# A nanobody against a bacterial restriction endonuclease subunit S

The nanobody covers a patch of restriction endonuclease subunit S where helices present aromatic and aliphatic side chains, alongside acidic residues and the C-terminal tail of the chain shown. Every structure and binding effect described here is a computational prediction, not a measurement.

Target sequence: MWVRLEDIFHLQAGRFISASEIYGEYKEGLYPCYGGNGLRGFVKTYNREGKFPIIGRQGALCGNINFAEGKFYSTEHAVVVETFSNTDTLWANYFLIQLNLNQYATATAQPGLAVNKINDVLIPLPH

Starting nanobody: EVQLVESGGGLVQTGGSLRLSCTASGSIDSFIFMGWYRQVPGTQYELVAGIINGRPKVYEDSVKGRFTISRDNAKNTLYLQMNSLKPEDTGMYYCAGFLVSRRRMSWGQGTQVTVSS

Co-folded model of the target and the binder:
Amino acid sequence: MWVRLEDIFHLQAGRFISASEIYGEYKEGLYPCYGGNGLRGFVKTYNREGKFPIIGRQGALCGNINFAEGKFYSTEHAVVVETFSNTDTLWANYFLIQLNLNQYATATAQPGLAVNKINDVLIPLPH
Amino acid sequence: EVQLVESGGGLVQTGGSLRLSCTASGSIDSFIFMGWYRQVPGTQYELVAGIINGRPKVYEDSVKGRFTISRDNAKNTLYLQMNSLKPEDTGMYYCAGFLVSRRRMSWGQGTQVTVSS
Repeated sequence: MWVRLEDIFHLQAGRFISASEIYGEYKEGLYPCYGGNGLRGFVKTYNREGKFPIIGRQGALCGNINFAEGKFYSTEHAVVVETFSNTDTLWANYFLIQLNLNQYATATAQPGLAVNKINDVLIPLPH
Repeated sequence: EVQLVESGGGLVQTGGSLRLSCTASGSIDSFIFMGWYRQVPGTQYELVAGIINGRPKVYEDSVKGRFTISRDNAKNTLYLQMNSLKPEDTGMYYCAGFLVSRRRMSWGQGTQVTVSS
């Protein structure tokens, strides 16, 4: 039997932030900012707090998985992964790495993964 | 509802070995993920080792080469073989598994592992 990835996880893309607001180096008081290719830099604000896998959905490294911890900012090209009932997310990080989501990216000069494409990834259930 | 029961914990000297067992009340084939977590009181849970889709895929860096996760589907049992134990391995060890049908992690009650110097 097959299930969709959305049956296992809740996926939510973040929000746009201007490149002019992103710093290249860490400094005290800044937070990690995740985008389509993973960590983009550091910003003065955050829109998420907790321990979550982040799927990058745009660019050469699309399908990449980064585990974010603490306060961080996710952009529209960074998909935050939640387990239902707000349970542990560590296993989800390793599970997502094993899926090799890059294989579902568009074959273009700027590869991308739409959230609905990620949600529809089929997972075989164990016998 | 599948229940998980851990056993095999105890007190052991540095350099010793323990084998943890986690017996499920139903088929462990129904878990897309099974793993062992540990926690020292007052700290966050740490994923020690995990099986994804029936295959050992995850080991925390500090246990690589010392711990081995395995499962026996016929006995509905998940194992953690822990060798070359160190005081830093002391903690409560939990078996856990994710059921897609319930969209949640099932947890055991834990078994204490204490490694003395």

Numbering is sequential along each chain and follows no antibody scheme.

## Round 1: F31P/I32T

The CDR1 pair F31P/I32T is predicted to weaken binding greatly. In the starting nanobody, I32 rests against target I8, W91 and F95, while F31 only grazes target P126. The variant cannot be placed reliably. Threonine may be too polar here, or proline may distort the loop.

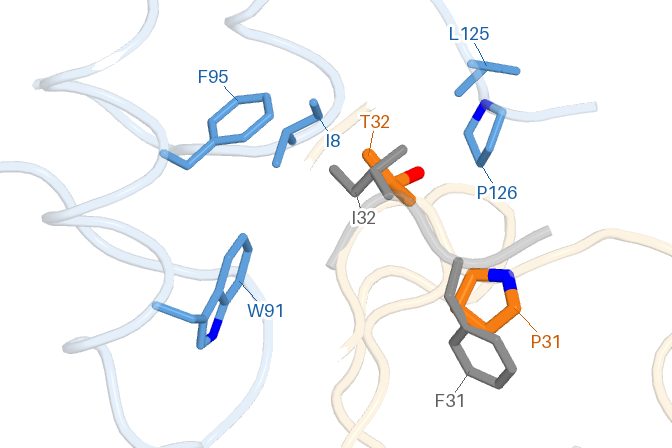
F31P/I32T near target I8, W91, F95 and P126, with old side chains gray, new ones orange and target residues blue. These views use one predicted model apiece and draw its polar contacts as dashes; the discussion ignores those that don't recur across predictions.

## Round 2: F98L

Predicted affinity falls sharply with F98L in CDR3. The original phenylalanine lies against target W91, and the variant has no dependable bound arrangement. Leucine remains hydrophobic, which suggests that the ring's size or flat face matters.

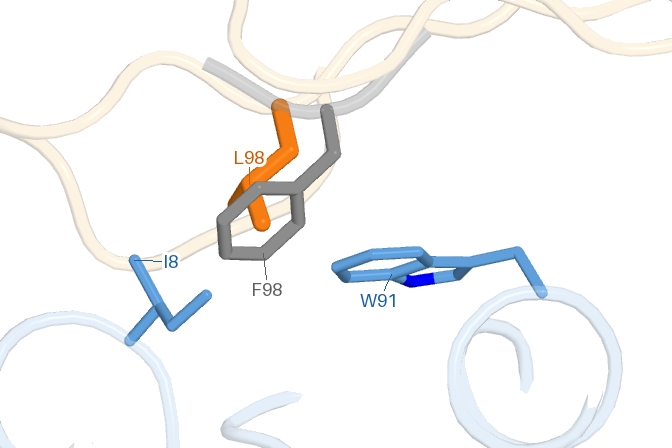
F98L beside target I8 and W91.

## Round 3: F33L/I52A

F33L/I52A brings a large predicted loss. Binder F33 in CDR1 meets target W91, and I52 in CDR2 meets target Y94 and F95. Shrinking both probably leaves these aromatics poorly covered, but the variant's placement is uncertain and neither substitution is tested alone.

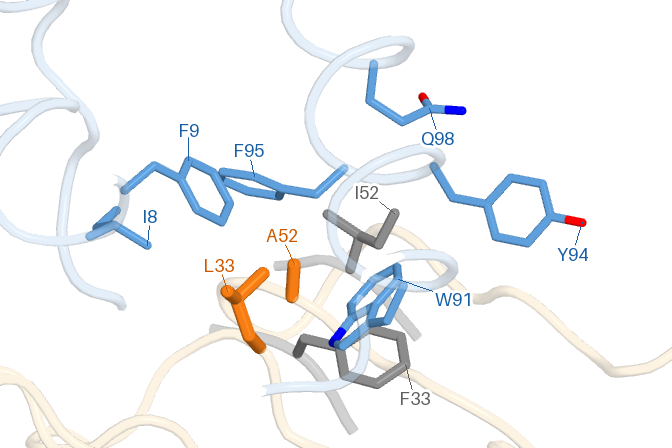
F33L/I52A with target W91, Y94, F95 and their neighbours.

## Round 4: I32G

I32G is predicted to impair binding severely. Glycine removes the side chain that touches target I8, W91 and F95, and no convincing complex emerges. Lost hydrophobic contact and a looser loop are both plausible causes. The starting sequence remains the working design.

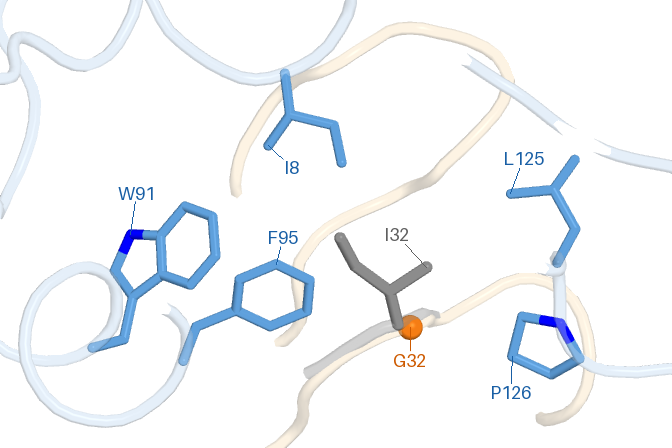
I32G, overlaid on the earlier design's pose, near target I8, W91 and F95.

## Round 5: D29N/R104S

D29N/R104S is predicted to strengthen binding. In CDR1, D29 contacts target H127; asparagine keeps that contact, reaches target P126 and hydrogen-bonds to the H127 backbone. In CDR3, R104 has no consistent partner, whereas serine brushes target S85 and T87. Elsewhere, binder L47 gains contact with target W91, and binder R103 loses a hydrogen bond to the backbone of target D7.

A neutral amide that can donate a hydrogen bond may suit the target's tail better than a carboxylate, although the gain belongs to the pair. Both substitutions enter the working design.

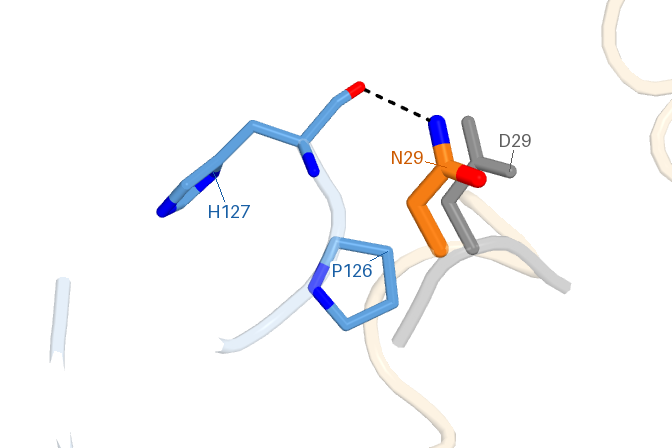
D29N beside target P126 and H127.

## Round 6: I32V

I32V leaves predicted binding essentially unchanged. In the working design, I32 contacts target I8, F95 and L125, and valine does the same, so a smaller branched hydrocarbon seems adequate. Binder N29 and N53 lose their hydrogen bonds to the target backbone at H127 and P124, and binder P56 loses contact with target Q98, at no evident net cost. The working design keeps isoleucine.

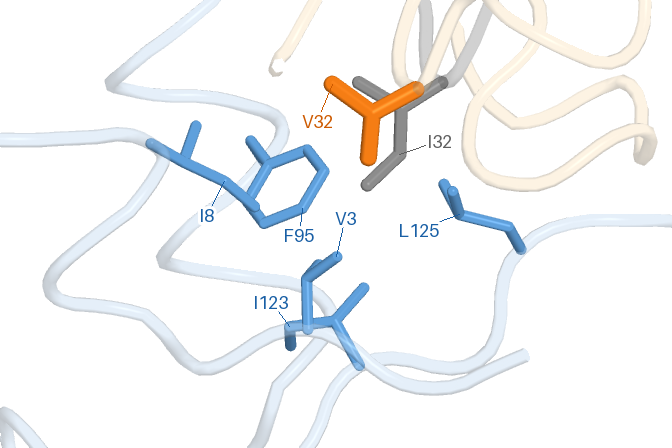
I32V among target I8, F95, I123 and L125.

## Round 7: P56F

Predicted affinity rises with P56F in CDR2. Proline and phenylalanine both lean on target Q98, so the contacts alone do not explain the gain. The aromatic ring may cover the glutamine more fully, or removing proline may relax the loop. F56 is carried forward.

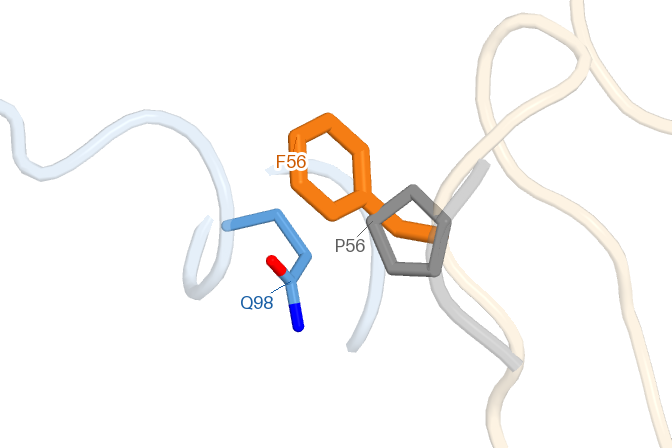
P56F beside target Q98.

## Round 8: I32T/G54N

A large predicted loss follows I32T/G54N. Threonine retains target I8, F95 and L125 but not I123, which isoleucine now reaches. In CDR2, asparagine settles against target P126, which glycine only skims. Neighbouring binder N53 gains contact with target F95 but loses its hydrogen bond to the target P124 backbone. A hydroxyl among nonpolar groups may be costly, as may a disturbed CDR2.

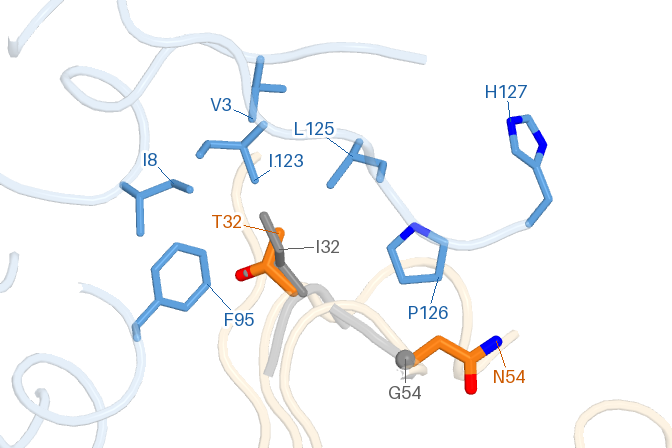
I32T/G54N with target I8, F95, I123, L125 and P126.

## Round 9: F33N/G54E

F33N/G54E is predicted to weaken binding markedly. The pair replaces the ring against target W91 with a small amide and adds a charge at the position near target P126. Either could be unfavorable beside such nonpolar groups, but the variant's position is too uncertain to assign new contacts.

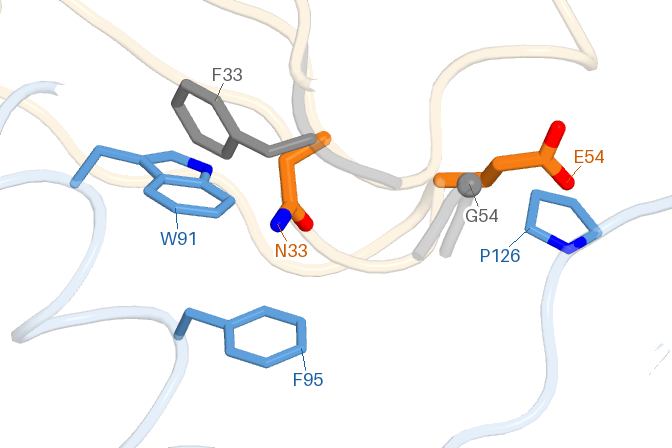
F33N/G54E near target W91, F95 and P126.

## Round 10: G54P/Y59K

With G54P/Y59K, both in CDR2, predicted affinity falls steeply. Proline makes fuller contact with target P126, while lysine gives up tyrosine's light touch on target Y94. Binder N53 again loses its bond to target P124, and binder V100 leaves target D7. Glycine may permit a loop shape that supports the N53 bond, although the lysine could also account for the loss.

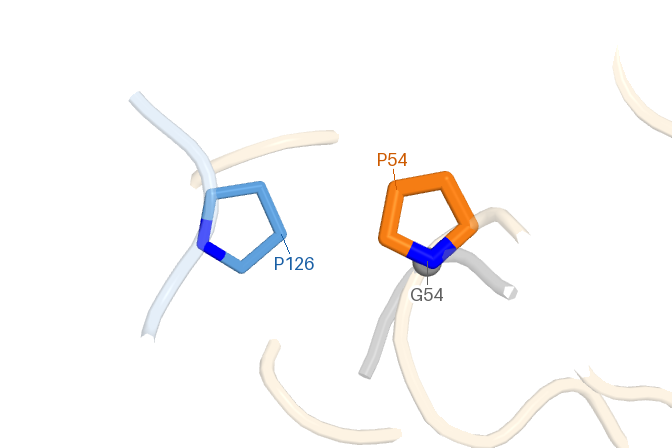
G54P beside target P126.

## Round 11: F98M

F98M is predicted to impair binding. In the working design, F98 spans target I8 and W91, whereas methionine reaches only W91. Binder I32 trades target I123 for W91, and binder N29 and V100 lose target P126 and D7, respectively. A flexible hydrophobic chain appears to replace the ring only in part.

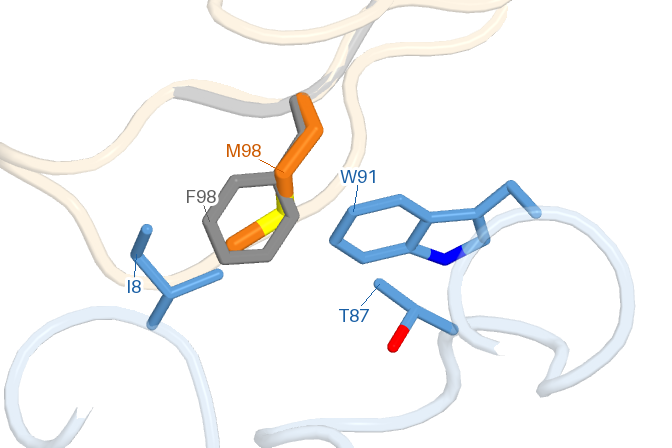
F98M with target I8, T87 and W91.

## Round 12: F98L/S104I

F98L/S104I produces a large predicted loss. Leucine holds target W91 but misses I8. Isoleucine only grazes target F84 and S85, much as serine grazes S85. Binder R103 exchanges a hydrogen bond with target S85 for one with the D7 backbone, and binder N29 and M105 lose target P126 and T87, respectively. Given round 2, leucine is a likely cause, though S104I may contribute.

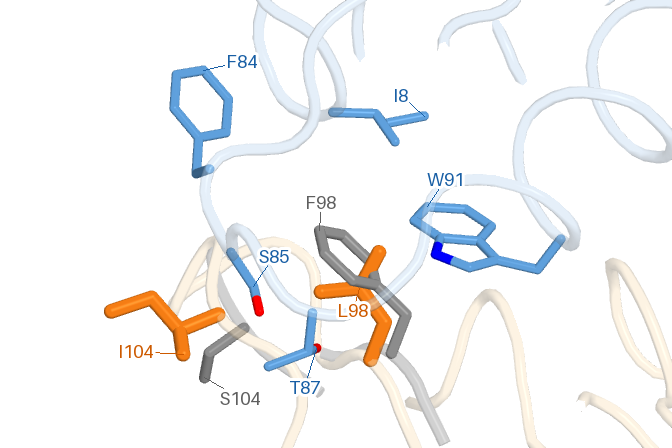
F98L/S104I near target I8, F84, S85 and W91.

## Round 13: R103T

R103T in CDR3 is predicted to weaken binding greatly. Arginine forms a salt bridge with target D7, lies against F84 and makes a backbone hydrogen bond to S85. Threonine keeps only the F84 contact. Among other shifts, binder N53 loses its bond to target P124 and binder V100 parts from target D7. Arginine's reach and positive charge probably both matter beside this aspartate.

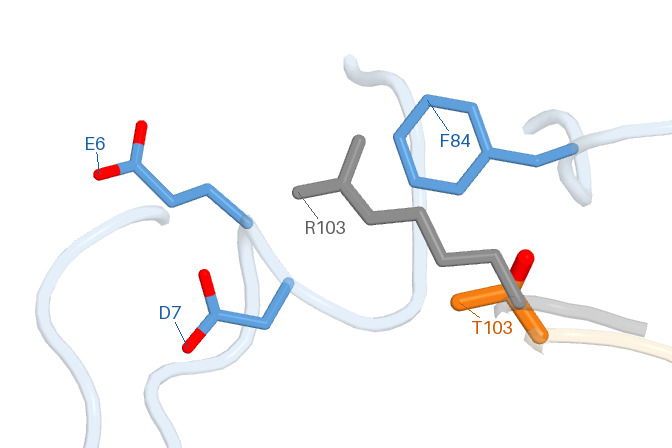
R103T with target E6, D7 and F84.

## Round 14: I32P/F98D

Predicted affinity falls far with I32P/F98D. The original side chains together cover target I8, W91, F95, I123 and L125, and the variant yields no trustworthy complex. Proline may bend CDR1, and aspartate would probably be costly to bury against this nonpolar surface.

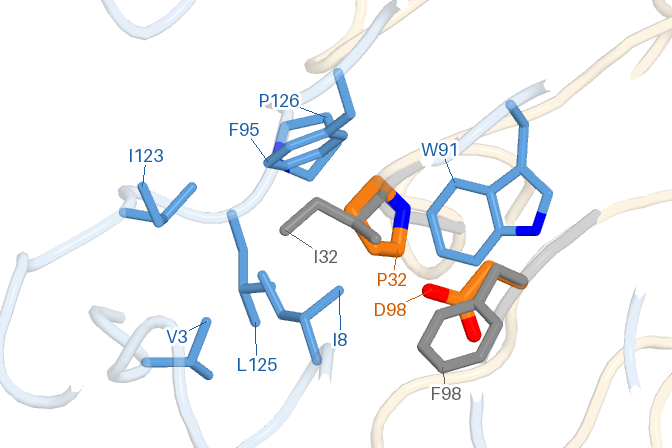
I32P/F98D, overlaid on the earlier design's pose, near target I8, W91, F95, I123 and L125.

## Round 15: F98S

F98S gives a large predicted loss. Serine still touches target W91 but not I8, and the surrounding contacts shift just as they do with methionine. The contacts therefore do not explain why serine fares worse; presumably its small polar side chain buries much less hydrophobic surface. The working design keeps F98.

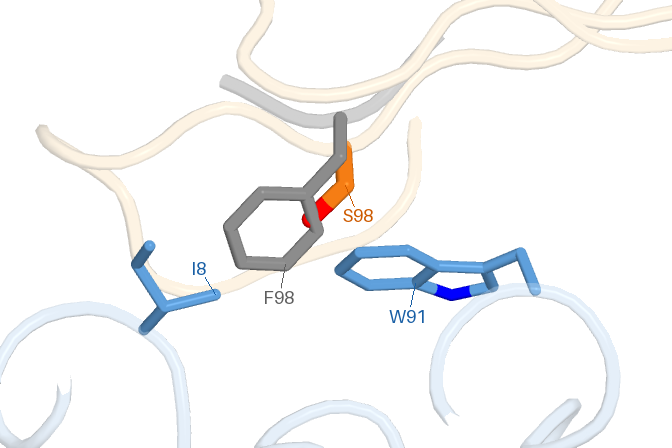
F98S beside target I8 and W91.

## The final design: D29N/P56F/R104S

The best design overall carries D29N/P56F/R104S and is predicted to bind far more strongly than the starting nanobody. Confidence in its modelled interface is moderate.

Final nanobody: EVQLVESGGGLVQTGGSLRLSCTASGSINSFIFMGWYRQVPGTQYELVAGIINGRFKVYEDSVKGRFTISRDNAKNTLYLQMNSLKPEDTGMYYCAGFLVSRRSMSWGQGTQVTVSS

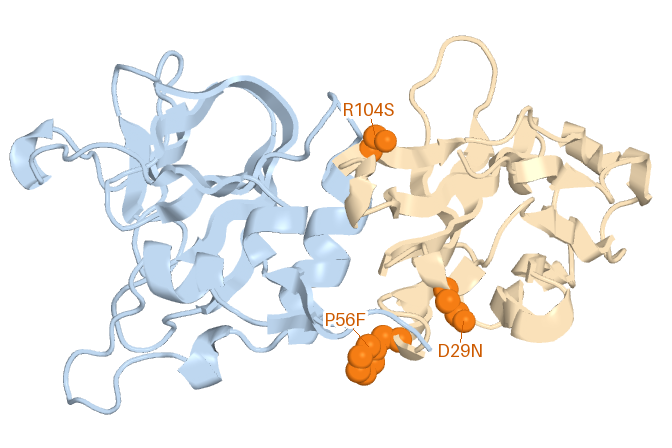
The final complex, with the target pale blue, the binder pale orange and the D29N/P56F/R104S side chains as orange spheres.

## What this target wants from a binder

The predictions favor hydrophobic cover over target I8, W91 and F95. Binder position 98 does best with phenylalanine, and position 32 accepts isoleucine or valine. Binder F33 and I52 extend that cover, though they are tested only in paired substitutions. Beside it, the predictions favor a long, positive side chain, binder R103, opposite target D7.

Around this core, they favor binder F56 against target Q98, and the binder pair N29 and S104, with the asparagine against the target's tail. Untested binder residues also take part: Y37, Q44 and N53 hydrogen-bond to target D88, K51 and the P124 backbone, respectively, while binder L47, V58 and M105 help cover target W91 and Y94.

The predictions argue against leucine, serine or, less severely, methionine at binder position 98, glycine at 32 and threonine at 103. Polar residues at 32 or 33, proline at 31 or 32, and replacements of G54 also deserve caution, although that evidence comes only from combined substitutions.